# Editing a minibinder against an AAA family ATPase

The target is an AAA family ATPase from Actinomycetes.

Target sequence: MHCVFLNGTVGVGKTSTADALADLLTIRGVPNAVIDLDWLRFAWPAPTGDPFNRRLELANLSAVIPNFRAGGTRLLVLAGVIEGTLQREEYEQVLDQLLVVRLEASPATVQHRLRRRHDPLDPSLDWHLDRAIELKAILSSADVDDAVLHTDGRDPRSVASAVLGVLEQQWPTSHIQMAAGDEVTQ

Starting binder sequence: MVKYYGQLITEEAVALVEEIVALQKKVAAKKGIISELHYFRPRQLEGESDEAYEARLRKEIEELKKQL

A model of the two together, with the target as the first chain:
């Protein structure tokens, strides 16, 4: 099973891009699944020393991967965050074939997308805005991505098409090329 | 053999991948457009020999040079 990890800061469009990529894969007849890693770690309370529940996320991911593989998934799309080499290595221990693609956008675009998603009176908005900028800087220096795509002014389908292009270039014999290698009546 | 973005590959392969990234950035700059792709580091395929990987990287370098 091959995996693409959509890396990026809060508000960069990882989930929208993952959904659009799954649609493109389905049209091409590629068995696929999408995991938003936030849904594997969103639990309260978080343990002391692990405020983002990264241990819980990895445990849940490790538990679900065999189910997707047994169900025939050929490409798994992950939306999440890799902030450093140690985190990348942890995912590589759980995942078979991993390609990390970072989605990039300007600070203005990231903040604009976040403000549109939040109630202006949401007490968490300032935290999300500050975290998005901090995390963007961390990811820019982390040097853990196999590819980087610019997303400013692009819709999720355009970005997903670019991700698919990188996947096809990396795995020419993979099931991403099923439309070329499978019996598809044209 | 060195560790490079979660791979154990030859030093020659590292140098070729770094040349590819540099060429990709030059191609984007020459086009004078907002390129979707900033860069992409091609990874060694499962079962691909070091020699085959290096040959594939050299071919990509030549393709990128044609765009300059």
């Amino acid at each position: 099973m091959h995996c693409v990890f959509l890396n990026g800061t809060v508000g960069v469009g990882k989930t929208s891009t993952a959904d659009a990529l799954a649609d493109l894969l389905t049209i091409r007849g590629v068995p696929n699944a999408v995991i938003d890693l936030d849904w594997l770690r969103f639990a309260w309370p978080a343990p002391t020393g692990d405020p983002f529940n990264r241990r819980l996320e990895l445990a849940n991911l490790s538990a679900v991967i065999p189910n997707f593989r047994a169900g025939g998934t050929r490409l798994l799309v992950l939306a999440g965050v890799i902030e450093g080499t140690l985190q990348r290595e942890e995912y590589e221990q759980v995942l078979d074939q991993l390609l990390v693609v970072r989605l990039e956008a300007s600070p203005a675009t990231v903040q604009h997308r976040l403000r549109r998603r939040h109630d202006p009176l949401d007490p968490s908005l300032d935290w999300h805005l500050d975290r998005a900028i901090e995390l963007k800087a961390i990811l820019s220096s982390a040097d853990v991505d196999d590819a980087v795509l610019h997303t400013d002014g692009r819709d999720p389908r355009s970005v997903a098409s670019a991700v698919l292009g990188v996947l096809e270039q990396q795995w020419p014999t993979s099931h991403i090329q099923m439309a070329a290698g499978d019996e598809v009546t044209q | 053999m060195v560790k490079y973005y979660g791979q154990l590959i030859t030093e020659e392969a590292v140098a070729l991948v770094e040349e590819i990234v540099a060429l990709q950035k030059k191609v984007a700059a020459k086009k004078g457009i907002i390129s979707e792709l900033h860069y992409f580091r091609p990874r060694q395929l499962e079962g691909e020999s070091d020699e085959a990987y290096e040959a594939r990287l050299r071919k990509e370098i030549e393709e990128l040079k044609k765009q300059l």

All structures and binding effects here are computed, and only experiments could confirm them.

## Step 1: R43T

Can you tell me whether R43T, in a binder loop, affects binding? It seems to: predicted binding weakens greatly, so the starting design remains the incumbent, our best so far.

The binder's Arg43 forms a salt bridge with target Asp146 and a backbone hydrogen bond to Gln170, resting against both. With threonine, the binder cannot be placed reliably on the target. Arginine's reach and charge probably anchor this loop, despite the like charge of target Arg88 nearby.

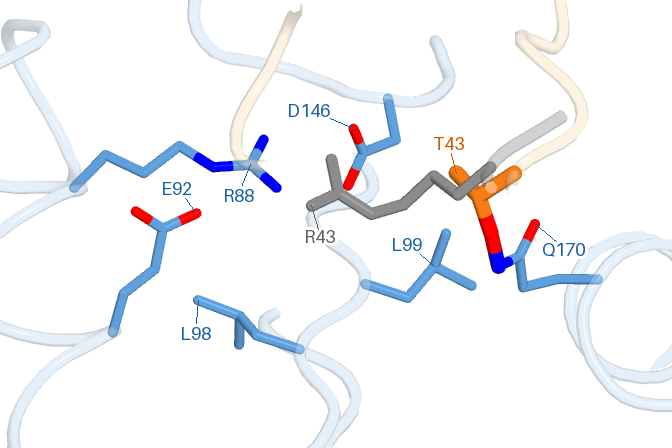
R43T, with the old side chain gray, the new one orange, and target residues including Arg88, Asp146 and Gln170 blue. In every panel, a dashed line is a polar contact in that particular model; the text counts only contacts that most of the models share.

## Step 2: F40V

Would F40V, in the binder's third strand, make binding weaker than the incumbent's, or stronger? Weaker, the prediction says, so Phe40 stays.

Its ring lies against target Ala147, Val166, Gln169 and Gln170. Valine reaches only Ala147 and Gln170, which suggests it is too small for this patch. Elsewhere, binder Lys3 switches its salt bridge from target Glu89 to Glu92.

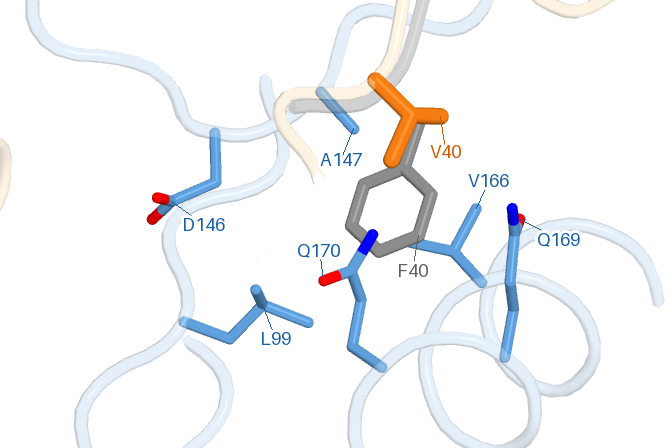
F40V beside target Ala147, Val166, Gln169 and Gln170.

## Step 3: H38N

Does H38N, in the same strand, make this a weaker binder? No, predicted binding is about the same, and His38 stays.

Both residues pair their backbone with that of target Val148 and touch Val148 and His150. A hydrogen bond between backbones needs no particular side chain, which may explain the tolerance.

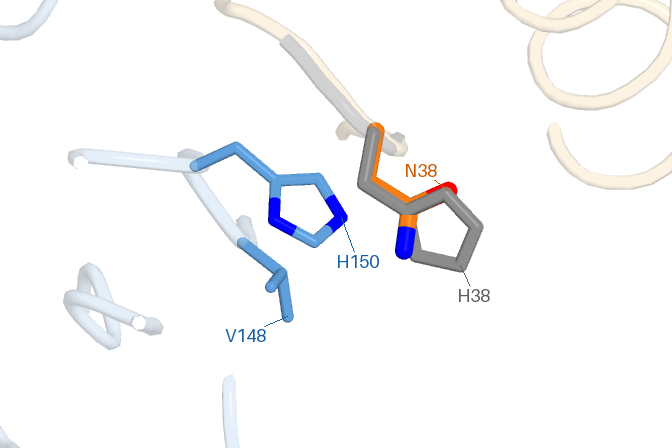
H38N with target Val148 and His150.

## Step 4: I34D

Should we expect the loop edit I34D to keep, gain or lose binding? It is predicted to gain, and this design becomes the incumbent.

Isoleucine and aspartate make the same backbone hydrogen bond to target Arg154, so the contacts do not explain the gain. A negative charge may suit the arginine's surroundings, but no salt bridge appears.

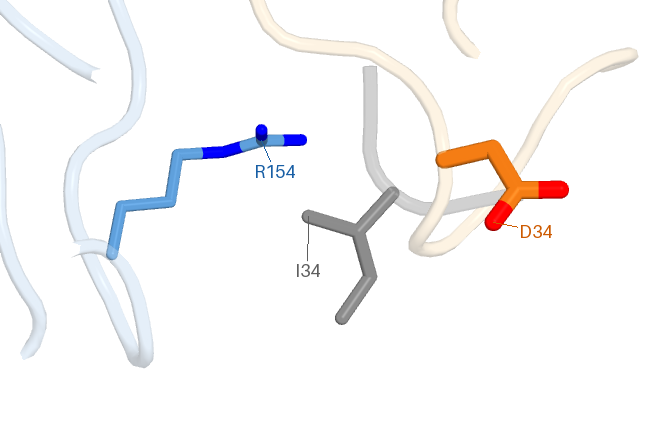
I34D beside target Arg154.

## Step 5: Y5H

What do you predict Y5H, in another binder loop, does to target engagement? Stronger engagement is expected, and His5 joins Asp34 in the incumbent.

Tyrosine leans on target Asp143 and hydrogen-bonds to it, whereas the shorter histidine bonds to its backbone. New hydrogen bonds also link binder Tyr39 to target Asp143 and binder Glu60 to target Gln169, while binder Arg43 eases off target Gln170. The benefit may come from this wider rearrangement.

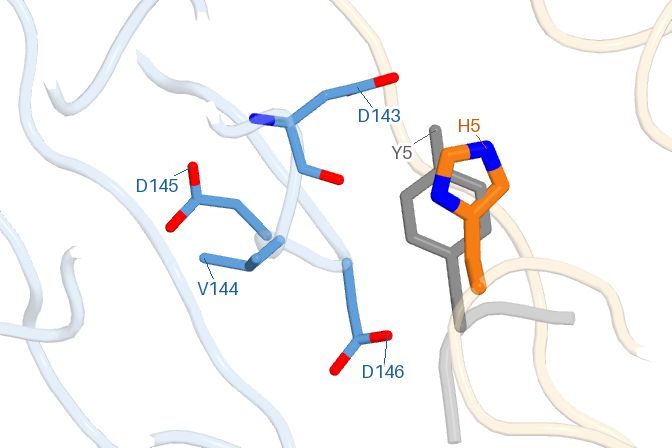
Y5H with target Asp143, Val144, Asp145 and Asp146.

## Step 6: F40I

Is the F40I variant a stronger binder than the incumbent? No, it is modelled as weaker, and Phe40 stays.

Isoleucine keeps the strand's contacts with target Ala147, Val166 and Gln170 but misses Gln169. Binder Tyr39 and Glu46 also lose their hydrogen bonds to target Asp143 and Gln97, though new backbone bonds form around binder His5. Since valine also falls short, this patch seems to prefer a broad ring to a smaller, branched side chain.

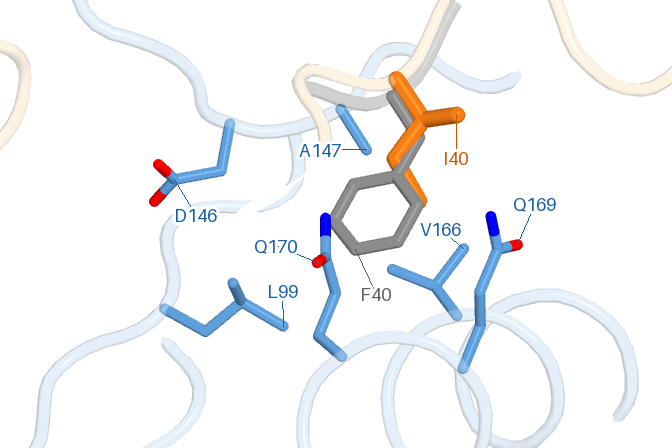
F40I among target Ala147, Val166, Gln169 and Gln170.

## Step 7: L45Y

Does the loop edit L45Y affect how the binder holds the target? It seems to: computed binding weakens, so Leu45 remains.

Leucine only grazes target Gln170 and Trp171. Tyrosine hydrogen-bonds to the Gln170 backbone and spreads over Gln170, Trp171, Pro172 and His175. These added contacts do not account for the loss. Fitting the ring may carry a cost, so a larger footprint need not mean a better design.

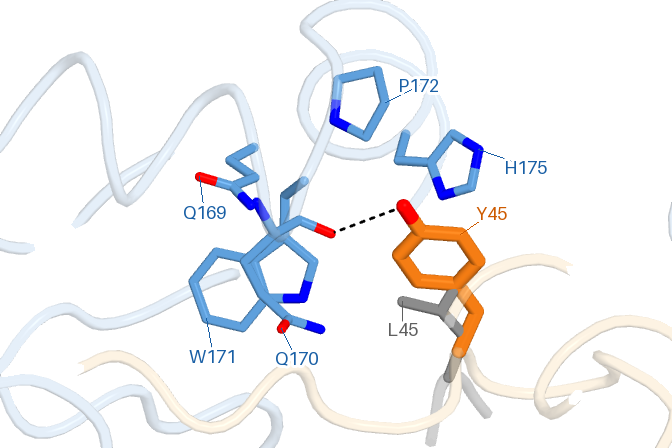
L45Y beside target Gln170, Trp171, Pro172 and His175.

## Step 8: S35G

Would the S35G variant bind more weakly than the incumbent, or more strongly? Probably neither: the predictions are roughly equal, and Ser35 stays.

This binder loop residue makes a backbone hydrogen bond to target Arg154, while glycine merely brushes His150 and Arg154. That bond appears dispensable, perhaps because neighbouring binder residues also engage the arginine.

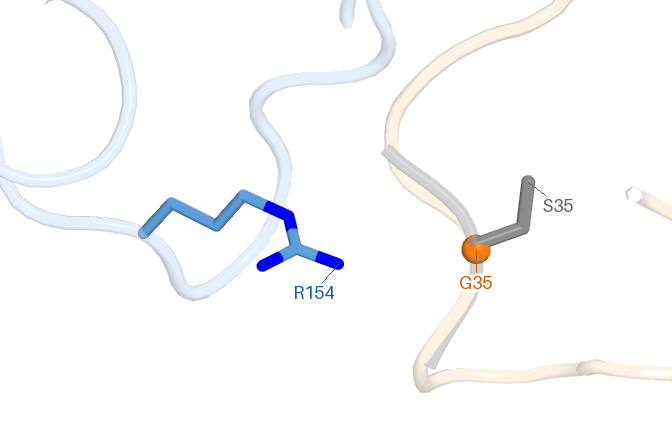
S35G with target Arg154.

## Step 9: E36F

Does E36F, next along the loop, weaken the binder? No, modelled binding is essentially unchanged, and the incumbent keeps Glu36.

Glutamate forms a salt bridge with target Arg154 and lies against Arg154 and Ala162. Phenylalanine gives up the bridge but adds contact with target Ser158 and Val159, keeping the backbone pairing with His150. Binder Ile33 also gains a backbone hydrogen bond to Arg154. The gains plausibly just offset the lost charge pair.

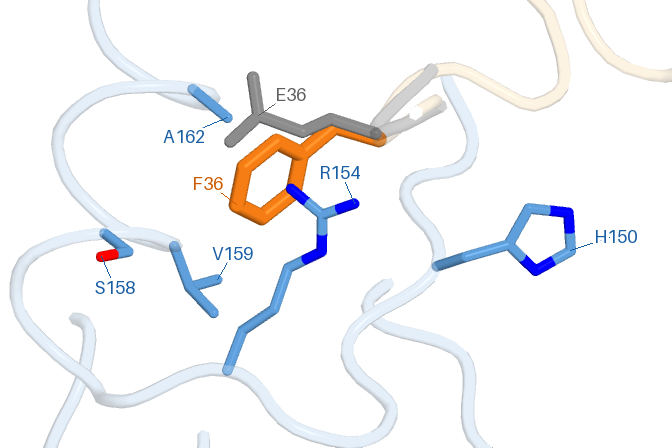
E36F with target His150, Arg154, Ser158, Val159 and Ala162.

## Step 10: L45N

Would you expect L45N to keep, gain or lose binding? It is predicted to keep it, and the edit is not carried forward.

Asparagine replaces leucine's light touch with hydrogen bonds to target Gln170 and Trp171. Meanwhile binder Tyr39 loses its bond to target Asp143, and binder His5 gains one. Polar groups must give up water to bond with each other, which may be why the new bonds bring no net benefit.

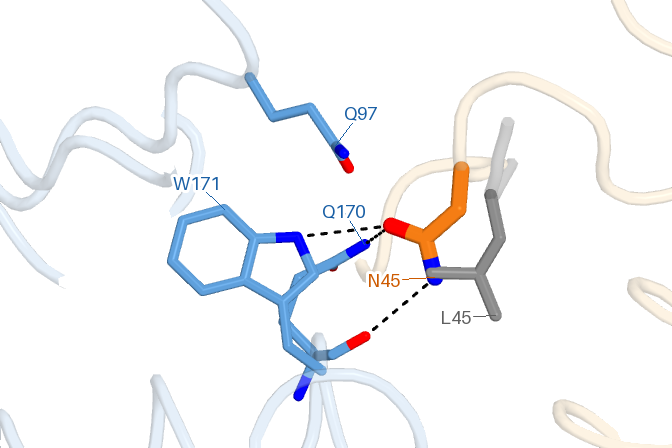
L45N near target Gln97, Gln170 and Trp171.

## Step 11: L8E

What follows for target engagement from L8E, in the binder's second strand? No real change is predicted, and Leu8 stays.

Neither leucine nor glutamate makes lasting contact with the target. The position probably lies too far from the interface for the added charge to matter.

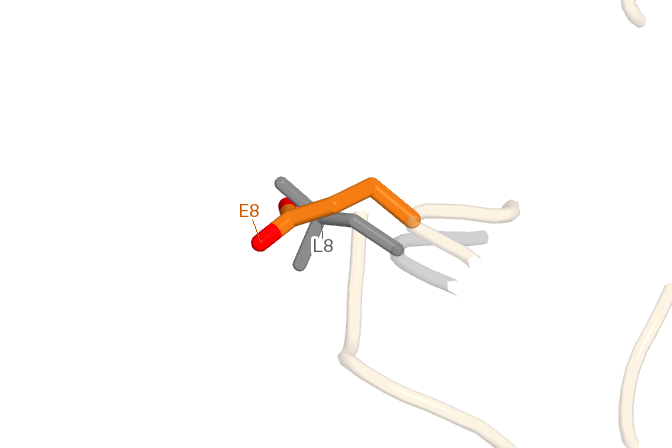
L8E, with no target residue close enough to be drawn.

## Step 12: E36M

Is the E36M variant a stronger binder than the incumbent? Yes, it is computed to be stronger, and Met36 is carried forward with His5 and Asp34.

Methionine loses the salt bridge to target Arg154, keeps the backbone pairing with His150, and settles against His150, Arg154, Ser158, Val159 and Ala162. A backbone hydrogen bond to Arg154 passes from binder Asp34 to Ile33. Phenylalanine covers much the same patch without nestling against His150, so a flexible nonpolar chain may follow this surface better than a rigid ring.

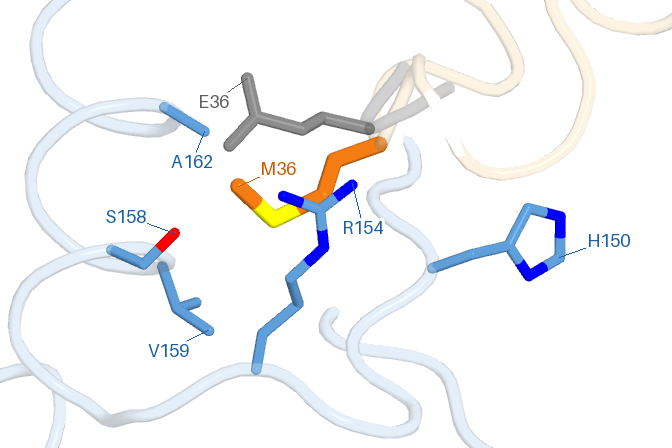
E36M among target His150, Arg154, Ser158, Val159 and Ala162.

## Step 13: H5Y

Can you tell whether H5Y, which restores the starting residue, affects binding? It doesn't appear to in the prediction, and His5 stays.

Histidine touches target Asp143 and bonds to its backbone. Tyrosine also bonds to Asp143 and extends to Val144. Unlike in step 5, binder Tyr39 holds its bond to Asp143 with either residue, so histidine's earlier advantage may depend on the rest of the design.

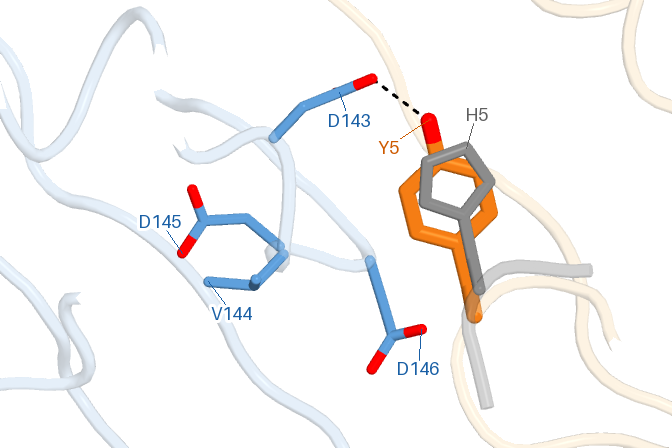
H5Y beside target Asp143, Val144, Asp145 and Asp146.

## Step 14: H38L

Would H38L leave binding weaker than the incumbent's, or stronger? Probably neither, as the two are modelled about equal. His38 remains.

Leucine preserves the backbone bond to target Val148 and the contact with Val148 and His150. With histidine, asparagine and leucine all serving, the backbone seems to do the main work here.

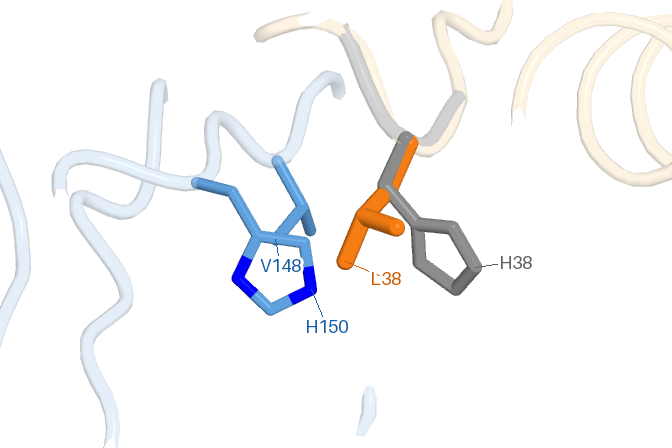
H38L beside target Val148 and His150.

## Step 15: E60D

Does E60D, in the binder's second helix, make it a weaker binder? No, expected binding is much the same, and Glu60 stays.

In this incumbent, glutamate only skims target Gln169, and the shorter aspartate has no persistent target contact. There is apparently little to lose.

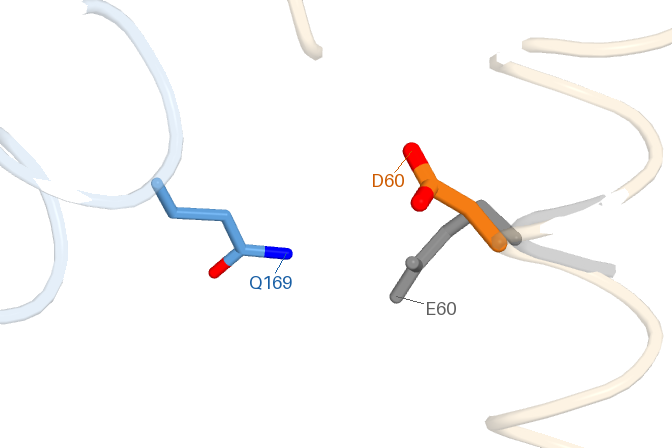
E60D with target Gln169.

## Step 16: H5D

Is the H5D variant expected to keep, gain or lose binding? It is predicted to lose a great deal, so His5 stays.

Aspartate gives up histidine's hold on target Asp143 and brings a negative charge close to Asp146. Binder Tyr39 also loses its bond to Asp143, and binder Arg41 its bond to the backbone of target Asp145. Repulsion from this acidic loop is the likely cause, something tyrosine and histidine both avoid.

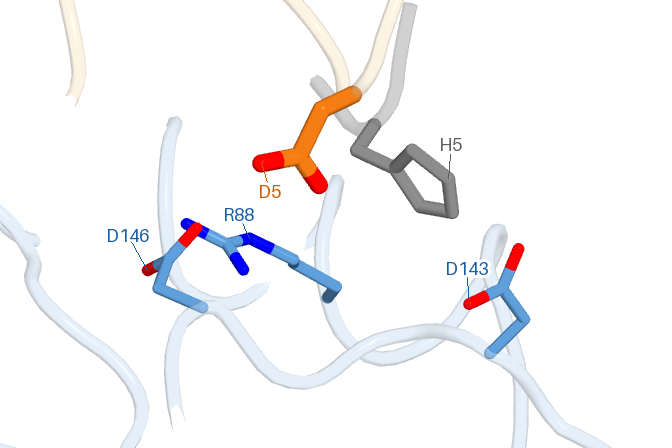
H5D near target Arg88, Asp143 and Asp146.

## Step 17: E46D

What would you predict for target engagement after the loop edit E46D? Probably no change, according to the computation, and Glu46 stays.

Both acidic side chains hydrogen-bond to target Gln97, so the binder's loop seems able to absorb the difference in length.

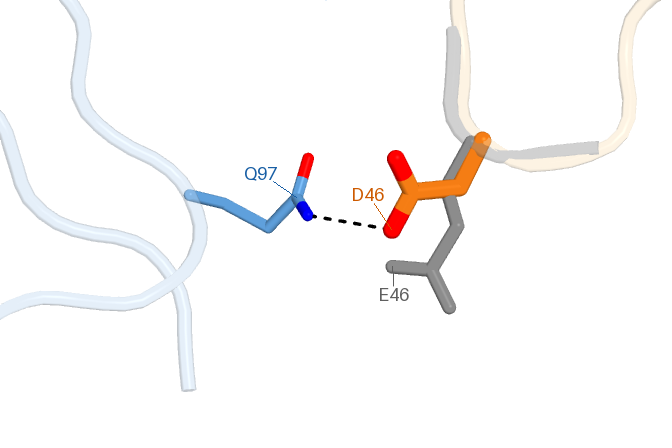
E46D beside target Gln97.

## What this target wants from a binder

The best design is the incumbent from step 12. It carries Y5H, I34D and E36M, and is predicted to bind far better than the start.

Final binder sequence: MVKYHGQLITEEAVALVEEIVALQKKVAAKKGIDSMLHYFRPRQLEGESDEAYEARLRKEIEELKKQL

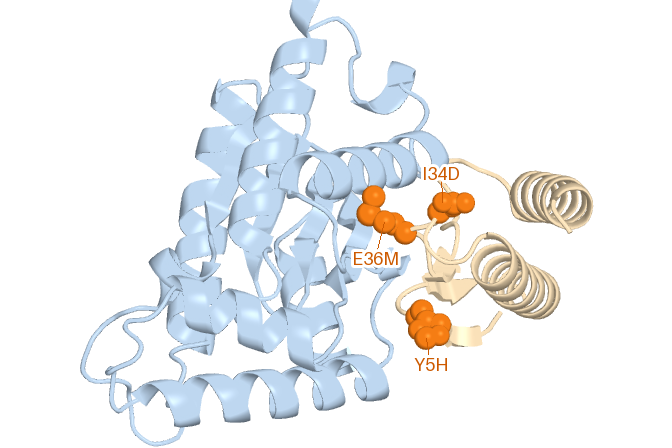
The final complex, with the target pale blue, the binder pale orange, and side chains that differ from the start as orange spheres.

The predictions favor a binder that pairs its backbone with the target's: Met36 with target His150, His38 and Tyr39 with target Val148, and Arg41 with target Asp146. Along this stretch of the binder, they favor flexible, nonpolar methionine at position 36 and the broad ring of phenylalanine at 40. Aspartate is preferred to isoleucine at 34, for reasons the contacts leave open.

Facing the target's acidic loop, the favored design places Arg43 against target Asp146, with histidine or tyrosine at binder position 5. Binder Arg41 and Lys3 form salt bridges with target Asp143 and Glu89 respectively, though no edit tests them. Binder positions 8, 35, 38, 46 and 60 tolerate the substitutions tried.

Above all, the predictions argue against aspartate at binder position 5 and against trading Arg43 for a short, neutral threonine. They also disfavor smaller branched side chains at 40 and a bulky tyrosine at 45.